The target is an endonuclease domain-containing protein from Hyphomicrobiales, and the sequence shown may be one domain of it: MREADIFRTRRARELRQVDNDAERAFWSEVRGRRLSGYKFVRQEPIDRYFADFACREKKLVVELDESQHVNSAHDVRRDRVMTELGWNVLRFWSVDVLTERDAVLETLLSFLDRPSMRIVEASDVKYFPAFCFHDL
The binder is a 73-residue minibinder built around two helices, and its starting sequence is: METAKERQRRRLLNRLAVARLRFSKDLKWNRERFGEKGDSPEREEARQEVLQLIRDEFEEEKKQIMERLEALQ

In silico complex, binder last:
């Protein structure tokens, strides 16, 4: 195995670990209606995708991304499919869930508490979490 | 109280700090794996190839973050 391939494999493992840790951390905050009584489920099936987390009452998907995957074409298509099916998509970086958890939860609550969060403008509801997808 | 713009800036700065820490850790990994110089021409070439990959990944992420920071007003 080439040395560059060894490094790339190590990087992929590190990123997968961060994602796994962030998913556990997020779930621990929202499971059992712990976050202001909103019900979250993991791995919500939407079309051919599985959303990391979803609140069905609010049609809100929460996705946790590696910081290295900003502007992925796959993520853009995934977000488009979900929003066309009436889901609002909120993306957080996994590292923010681990290091800025209170801010992530405050942001999440602000989206959940919006009584006018809608699905009727699927093409116009492509707003993204925080600044990682701002104007991208 | 922090404004939305100030919050965005802080999060981008946090991303940059995380990127710098990862870069430092990657450089340490390279040094631990290869030493300061490879034992053979082949290992020195591999050392430099990995080092360049480490630099390229960091510089690209830094560039994207800096562009976002400059776009904030």
């Amino acid at each position: 195995m080439r040395e560059a391939d060894i490094f790339r494999t190590r990087r992929a493992r590190e990123l997968r670990q961060v994602d796994n840790d962030a998913e556990r951390a997020f779930w621990s905050e929202v499971r059992g209606r712990r976050l202001s009584g909103y019900k979250f489920v993991r791995q919500e099936p939407i079309d051919r995708y599985f959303a990391d987390f979803a609140c069905r009452e609010k049609k809100l998907v929460v996705e946790l991304d590696e910081s290295q995957h900003v502007n992925s074409a796959h993520d853009v298509r995934r977000d488009r499919v979900m929003t066309e099916l009436g889901w609002n998509v909120l993306r957080f970086w996994s590292v923010d869930v681990l290091t800025e958890r209170d801010a992530v939860l405050e942001t999440l609550l602000s989206f959940l508490d919006r009584p006018s969060m809608r699905i009727v403008e699927a093409s116009d509801v492509k707003y993204f979490p925080a600044f990682c997808f701002h104007d991208l | 109280m922090e404004t939305a713009k100030e919050r965005q800036r802080r999060r981008l700065l946090n991303r940059l700090a995380v990127a710098r820490l990862r870069f430092s850790k990657d450089l340490k990994w390279n040094r631990e794996r290869f030493g300061e110089k490879g034992d053979s021409p082949e290992r020195e070439e591999a050392r430099q190839e990995v080092l360049q990959l480490i630099r390229d990944e960091f510089e690209e992420e830094k560039k994207q973050i800096m562009e976002r920071l400059e776009a904030l007003q």

The site lies mainly on two helical stretches of the target, residues 3 to 14 and 95 to 111, with strand residue Trp93 and loop residues around Ser67 and Ile119 to Val125 beside them. It is mixed in character. Phe7, Ala4 and Val95 offer nonpolar surface; Glu3, Glu14, Asp96, Glu100, Glu106 and Asp124 are acidic; Arg2, Arg8, Arg10 and Arg11 are basic. All structures and outcomes described here are computed, not measured, and real binding may differ. The starting sequence has no confidently predicted pose, so its contacts cannot be described.

The first variant has two edits in helix 1, tryptophan in place of Ala4 and serine in place of Asn14. It is a better predicted binder and becomes the parent sequence. Trp4 only grazes target Ala122, and Ser14 holds no steady contact. With no reliable earlier pose to compare, the contacts leave the gain unexplained, and the two edits cannot be separated.

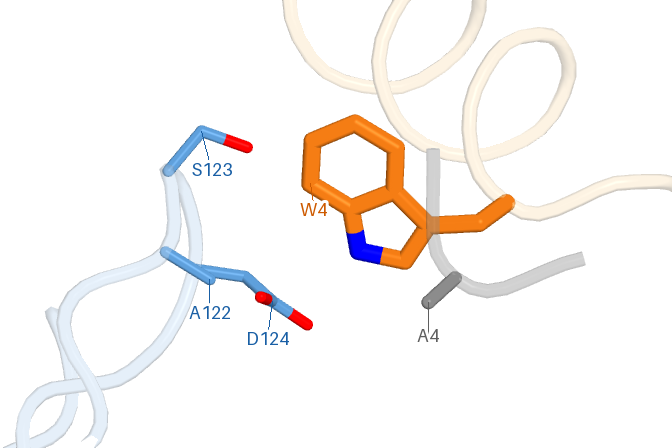
Tryptophan (orange) in place of Ala4 (gray), near target Ala122, Ser123 and Asp124 (blue). Here and below, any dashes link polar atoms that lie close in one sampled model; the discussion ignores those that don't recur across predictions.

Next comes glycine in place of Asp26, in helix 1. Predicted affinity decreases, and the parent sequence stands. In the parent, Asp26 lies against target Phe7 and forms salt bridges with target Arg10 and Arg11. Glycine has no side chain to offer either contact, which probably accounts for the loss, although the variant's own pose is too uncertain to inspect.

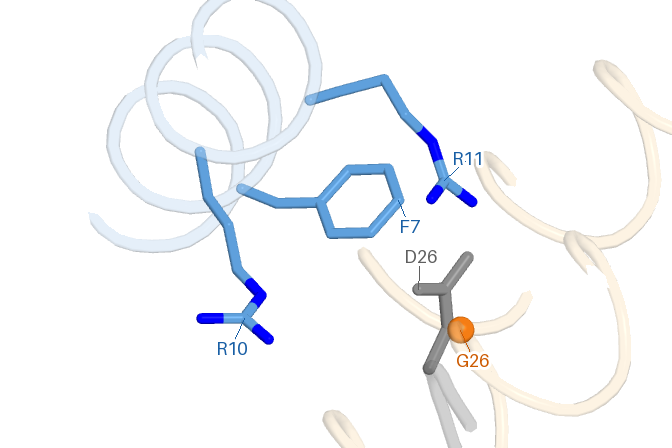
Glycine in place of Asp26, with target Phe7, Arg10 and Arg11.

Another variant pairs glutamate in place of Lys25 with phenylalanine in place of Leu53. The pair is computed to be strongly unfavorable and is not kept. Lys25 has no steady contact in the parent, whereas Leu53, in helix 2, rests on target Ala4, Phe7 and Arg8. Phenylalanine is bulkier and may fit that spot poorly, but the charge reversal at position 25 could also contribute, and no confident pose exists to decide.

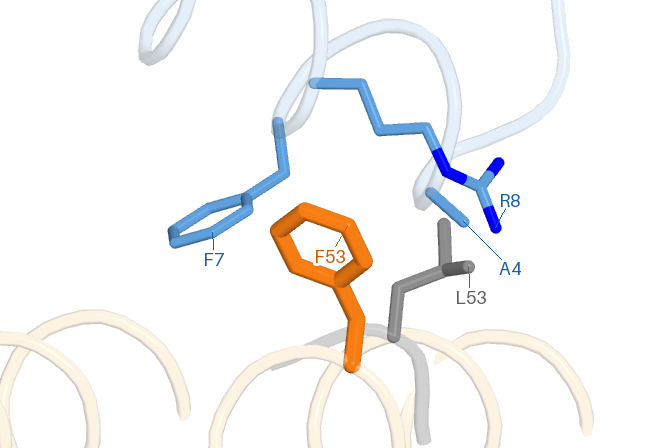
Phenylalanine in place of Leu53, with target Ala4, Phe7 and Arg8.

Arginine in place of Gln8 and aspartate in place of Arg11 are then tested together. The modelled interface deteriorates, and the parent sequence is retained. Gln8 hydrogen-bonds to target Ser123 and touches Asp124; Arg11 forms a salt bridge with Asp124 and lies against Glu100. Aspartate at position 11 would put negative charge near those acidic residues, a likely source of repulsion, though the effect of each edit remains unseparated.

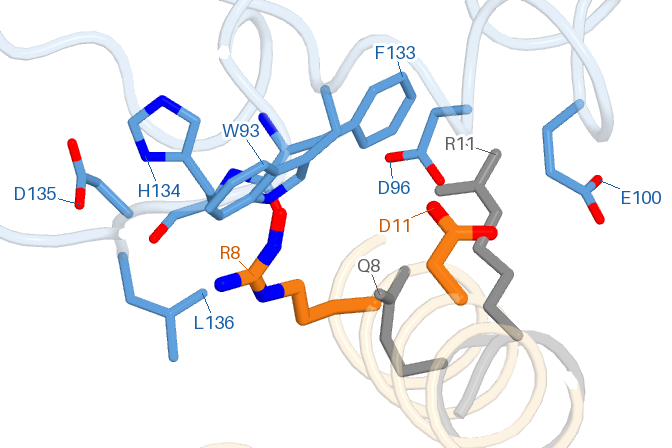
Arginine in place of Gln8 and aspartate in place of Arg11, with target Trp93, Asp96, Glu100, Phe133, His134, Asp135 and Leu136.

Alanine in place of Arg68, near the end of helix 2, is a single edit. It is predicted to be highly advantageous and is carried forward. Arg68 makes only marginal contact with target Trp93 and Ser123, and Ala68 merely grazes Ser123, so the local change looks small. The whole pose shifts, however: binder Arg7 now reaches Ala103 and forms a salt bridge with Glu106, while binder Arg10 settles on Glu100. Gln8 loses its hydrogen bond to Ser123. The benefit may come from removing a long charged side chain that favored the earlier placement.

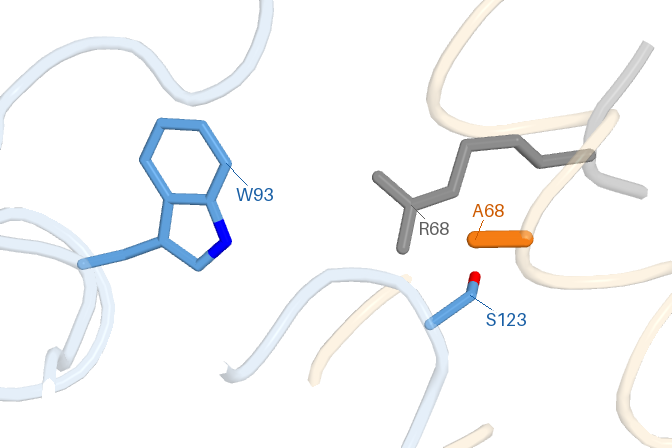
Alanine in place of Arg68, with target Trp93 and Ser123.

On this new parent, alanine in place of Lys25 is combined with aspartate in place of Glu49. Predicted affinity decreases sharply, and the pair is dropped. Lys25 now forms a salt bridge with target Glu14, despite sitting near the like-charged Arg10, and Glu49 pairs with target Arg2 while touching Ala4. Alanine cannot keep the first salt bridge, and the shorter aspartate may not reach for the second. Which loss matters more is unresolved, since the variant has no confident pose.

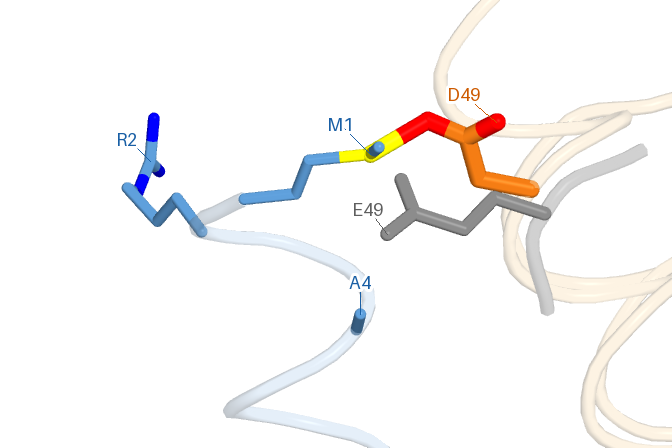
Aspartate in place of Glu49, with target Met1, Arg2 and Ala4.

Leucine in place of Glu57, in helix 2, leaves predicted affinity about the same and is not adopted. Glu57 lies on target Arg11 and forms a salt bridge with it. Leu57 gives up that charge pairing but still covers Arg11 and adds contact with Phe7. One plausible reading is that nonpolar contact offsets the lost salt bridge.

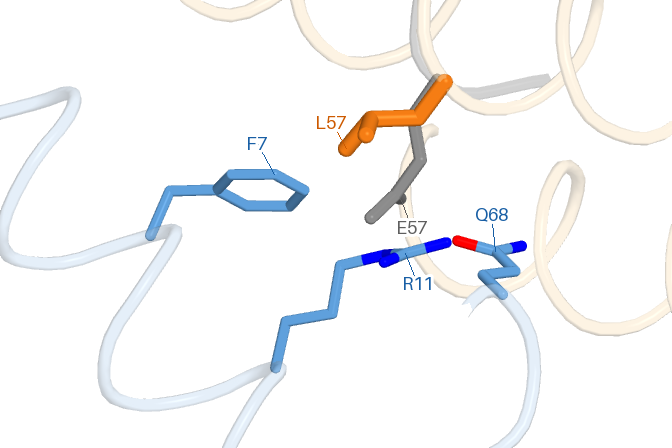
Leucine in place of Glu57, with target Phe7, Arg11 and Gln68.

Methionine in place of Arg11 and isoleucine in place of Leu53 arrive as a pair. The modelled interface improves, and both edits enter the parent sequence. Arg11 had salt bridges with target Asp96 and Asp124; Met11 gives them up but rests on Asp96, Glu100 and Ala103. Ile53 keeps contact with Ala4 and Phe7 and adds Arg8. Nearby, binder Arg7 and Gln8 both gain hydrogen bonds to Thr107, and Arg15 gains a salt bridge with Asp96, which may compensate for the charge lost at position 11. Neither edit can claim the gain alone.

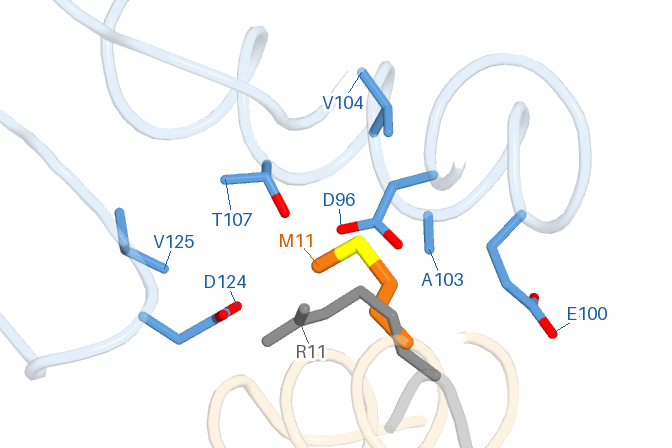
Methionine in place of Arg11, with target Asp96, Glu100, Ala103, Val104, Thr107, Asp124 and Val125.

Isoleucine in place of Arg10 is tested alongside threonine in place of Glu67. Together they are predicted to be severely damaging, and the parent sequence stays unchanged. Position 67 has no steady target contact before or after. Arg10 lies on target Glu100 and forms a salt bridge with it; Ile10 retains the touch but, being uncharged, not the salt bridge. That loss is the likelier cause, and Gln8's hydrogen bond to Thr107 and Arg15's salt bridge with Asp96 vanish too.

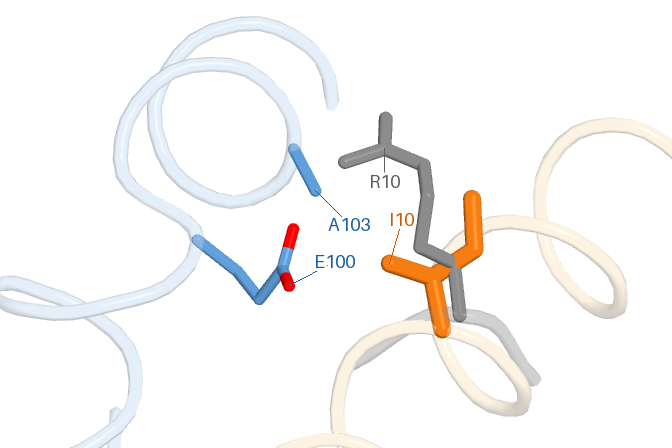
Isoleucine in place of Arg10, with target Glu100 and Ala103.

The following variant carries glutamate in place of Asp26 and leucine in place of Val50. It is a far poorer predicted binder and is set aside. Glu26 preserves both the contact with target Phe7 and the salt bridge with Arg11. Leu50, in helix 2, keeps Phe7 but loses Glu3, and binder Arg43 also loses its salt bridge with Glu3. The larger side chain at position 50 may disturb this packing, but the pair does not isolate it.

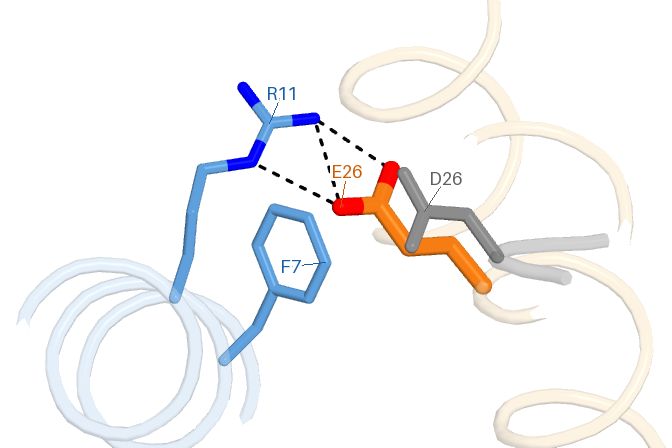
Glutamate in place of Asp26, with target Phe7 and Arg11.

Asparagine in place of Leu12, in helix 1, is computed to be unfavorable and is not kept. Leu12 only skims target Asp124, while Asn12 forms a hydrogen bond with it. Judged by contacts alone the edit should help, so they do not explain the decline.

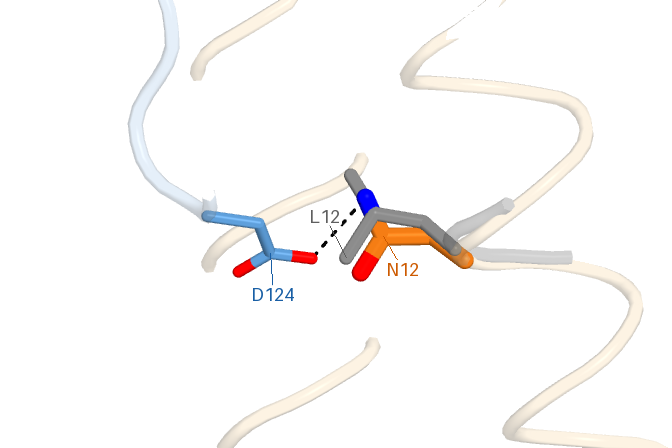
Asparagine in place of Leu12, with target Asp124.

Glutamate in place of Ile54, in helix 2, causes a large drop in predicted affinity, and the parent sequence remains. Ile54 packs against target Phe7. A charged carboxylate is poorly suited to that aromatic, nonpolar surface, which is the probable reason, although the variant yields no confident pose.

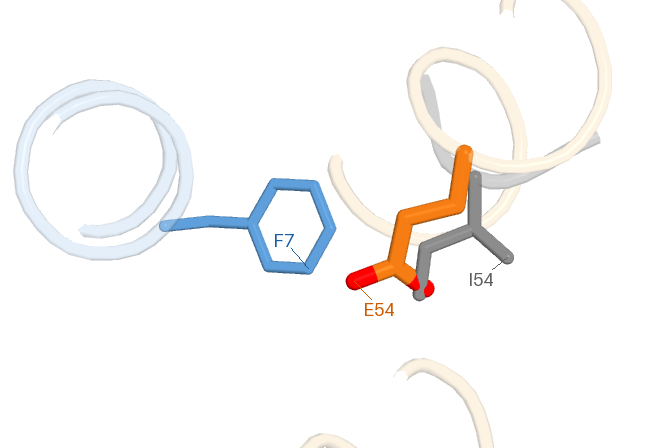
Glutamate in place of Ile54, with target Phe7; the variant is laid onto the earlier design's pose.

Arginine in place of Gln8 returns, this time with methionine in place of Phe34. The pair is predicted to be tolerated, with essentially no net change, and is not carried forward. Arg8 exchanges Gln8's hydrogen bond to Thr107 for a salt bridge with target Asp124, as suits its positive charge. Met34, at the end of helix 1, still rests on Glu3 as Phe34 did. The new contacts seem to balance the lost one.

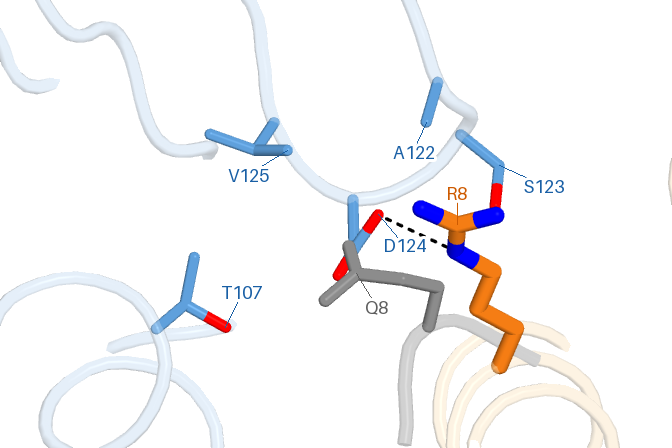
Arginine in place of Gln8, with target Thr107, Ala122, Ser123, Asp124 and Val125.

Tyrosine in place of Arg7 and threonine in place of Gln8 change two neighbors at once. The modelled interface deteriorates greatly, and the edits are discarded. Arg7 contacts target Ala103 and Glu106 and hydrogen-bonds to Thr107, as does Gln8. Tyr7 keeps only Ala103, and Thr8 shifts to Asp124. Losing both hydrogen bonds to Thr107 fits the decline, but the two positions are not separated.

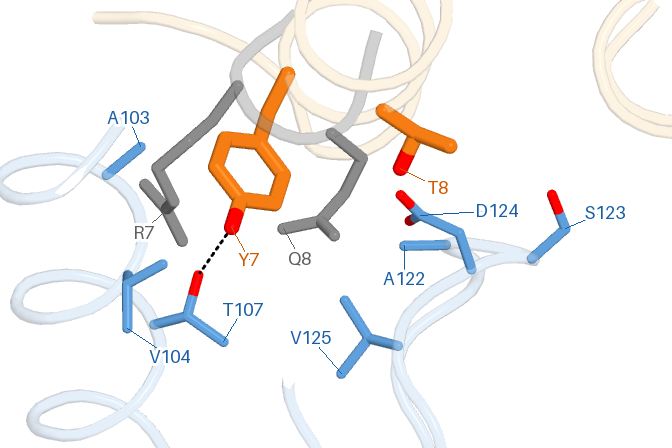
Tyrosine in place of Arg7 and threonine in place of Gln8, with target Ala103, Val104, Thr107, Ala122, Ser123, Asp124 and Val125.

Phenylalanine in place of Val50 and valine in place of Ile54 form another double edit in helix 2. It is computed to be highly unfavorable, leaving the parent sequence as it was. Phe50 still touches target Phe7 but not Glu3, and the shorter Val54 loses its steady contact with Phe7. The pose shifts, and Asp26 also comes away from Phe7. Altered side-chain size is a reasonable explanation, without showing which position is at fault.

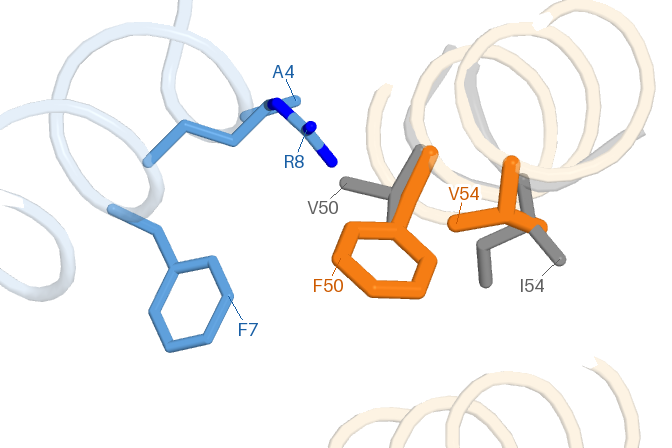
Phenylalanine in place of Val50 and valine in place of Ile54, with target Ala4, Phe7 and Arg8; the old binder is laid onto the new pose.

With glutamine in place of Ala71, near the end of helix 2, predicted affinity is practically unchanged, and the edit is not adopted. Ala71 has no steady contact, and Gln71 only brushes target Ser123. So slight a contact is consistent with a neutral result.

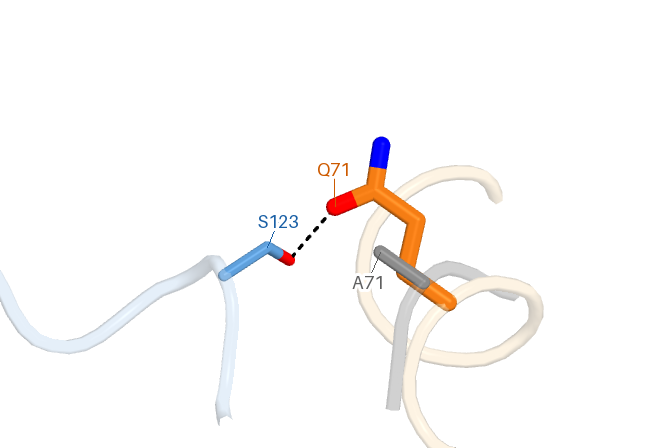
Glutamine in place of Ala71, with target Ser123.

Arginine in place of Glu61, in helix 2, is likewise predicted to be tolerated without a clear gain, and the parent sequence is kept. Glu61 hardly meets target Ser67 and Gln68. Arg61 forms a salt bridge with target Glu66, hydrogen-bonds to that residue's backbone and lies on Trp93. Elsewhere, Arg7 loses its hydrogen bond to Thr107 and Ile53 loses contact with Arg8, which may cancel the local benefit.

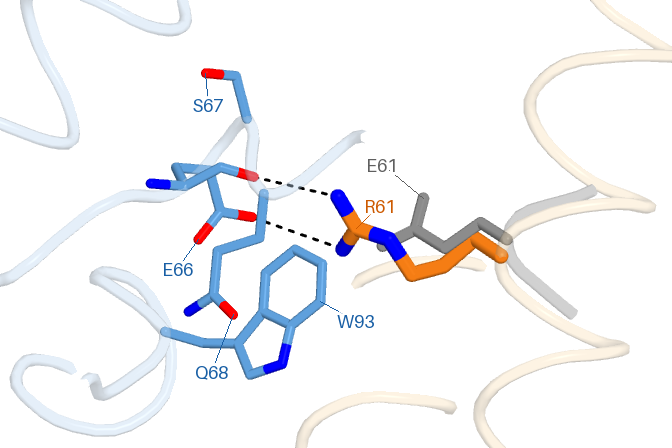
Arginine in place of Glu61, with target Glu66, Ser67, Gln68 and Trp93.

Methionine in place of Ile54 revisits the position facing target Phe7. Predicted affinity holds level, and the edit is not carried forward. Both side chains pack on Phe7, and both are nonpolar and of similar bulk, which probably explains the even result.

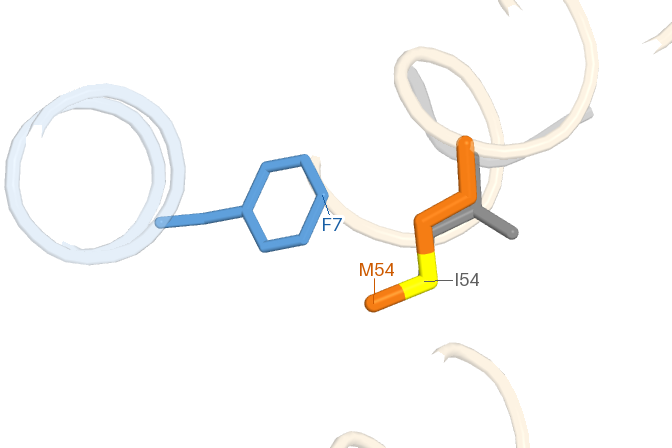
Methionine in place of Ile54, with target Phe7.

Finally, tyrosine in place of Leu12 is paired with leucine in place of Glu67. This is a poorer predicted binder and is rejected. Tyr12 grazes target Ser123 and Asp124, little more than Leu12 does, and position 67 stays out of contact. Gln8 loses its hydrogen bond to Thr107, and Asp26 comes near the like-charged Glu14. Those changes may contribute, but the edits themselves show no clear cause.

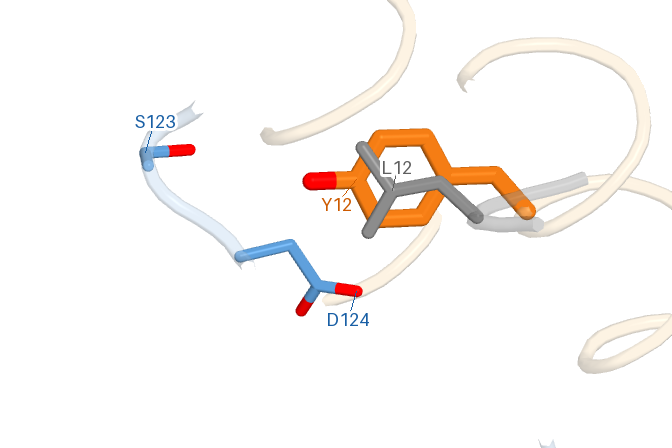
Tyrosine in place of Leu12, with target Ser123 and Asp124.

The best sequence overall is therefore the parent containing Trp4, Met11, Ser14, Ile53 and Ala68, predicted to be far better than the start: METWKERQRRMLLSRLAVARLRFSKDLKWNRERFGEKGDSPEREEARQEVLQIIRDEFEEEKKQIMEALEALQ

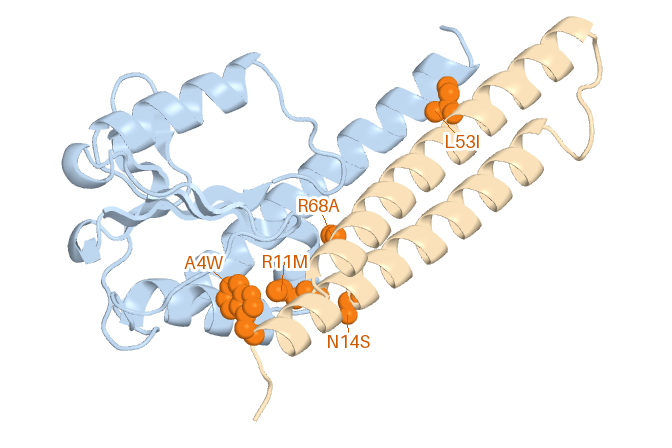
The whole final complex, with the target in pale blue, the binder in pale orange and the side chains that differ from the start as orange spheres.

In its confident predicted pose, Trp4 packs on target Thr107 and Phe111, and Ser14 hydrogen-bonds to Glu100, contacts that were not visible when those edits first appeared.

The predictions favor a binder that matches this site's patches. Around target Phe7, helix 2 needs nonpolar side chains of moderate size: isoleucine or methionine serves at position 54, while glutamate does badly there. Valine at 50 and isoleucine at 53 belong to the best sequence; larger replacements at 50, and phenylalanine at 53, appear only in losing pairs, so caution is warranted rather than certainty. Against the acidic residues, positive charge is favored at binder positions 7, 10, 15 and 25, facing Glu106, Glu100, Asp96 with Asp124, and Glu14 respectively, though the evidence at 7, 10 and 25 comes from paired edits and 15 is never varied. Position 11 can be nonpolar when its neighbors supply the charge. Against the target's arginines, acidic side chains suit positions 26 and 49; removing Asp26 alone is damaging, while the case for Glu49 rests on a pair. Position 57 accepts either glutamate or leucine. Polar contact with Thr107 through position 8 looks useful but replaceable, since arginine there is tolerated in one pair. Leucine at 12 outperforms asparagine, and a new hydrogen bond is no guarantee of improvement. Toward the end of helix 2, a small residue at 68 is strongly favored over arginine, whereas positions 61 and 71 are permissive. What to avoid, then, is charge against Phe7, lost charge pairing along helix 1, and long side chains at the edge that may hold the binder in a poorer pose.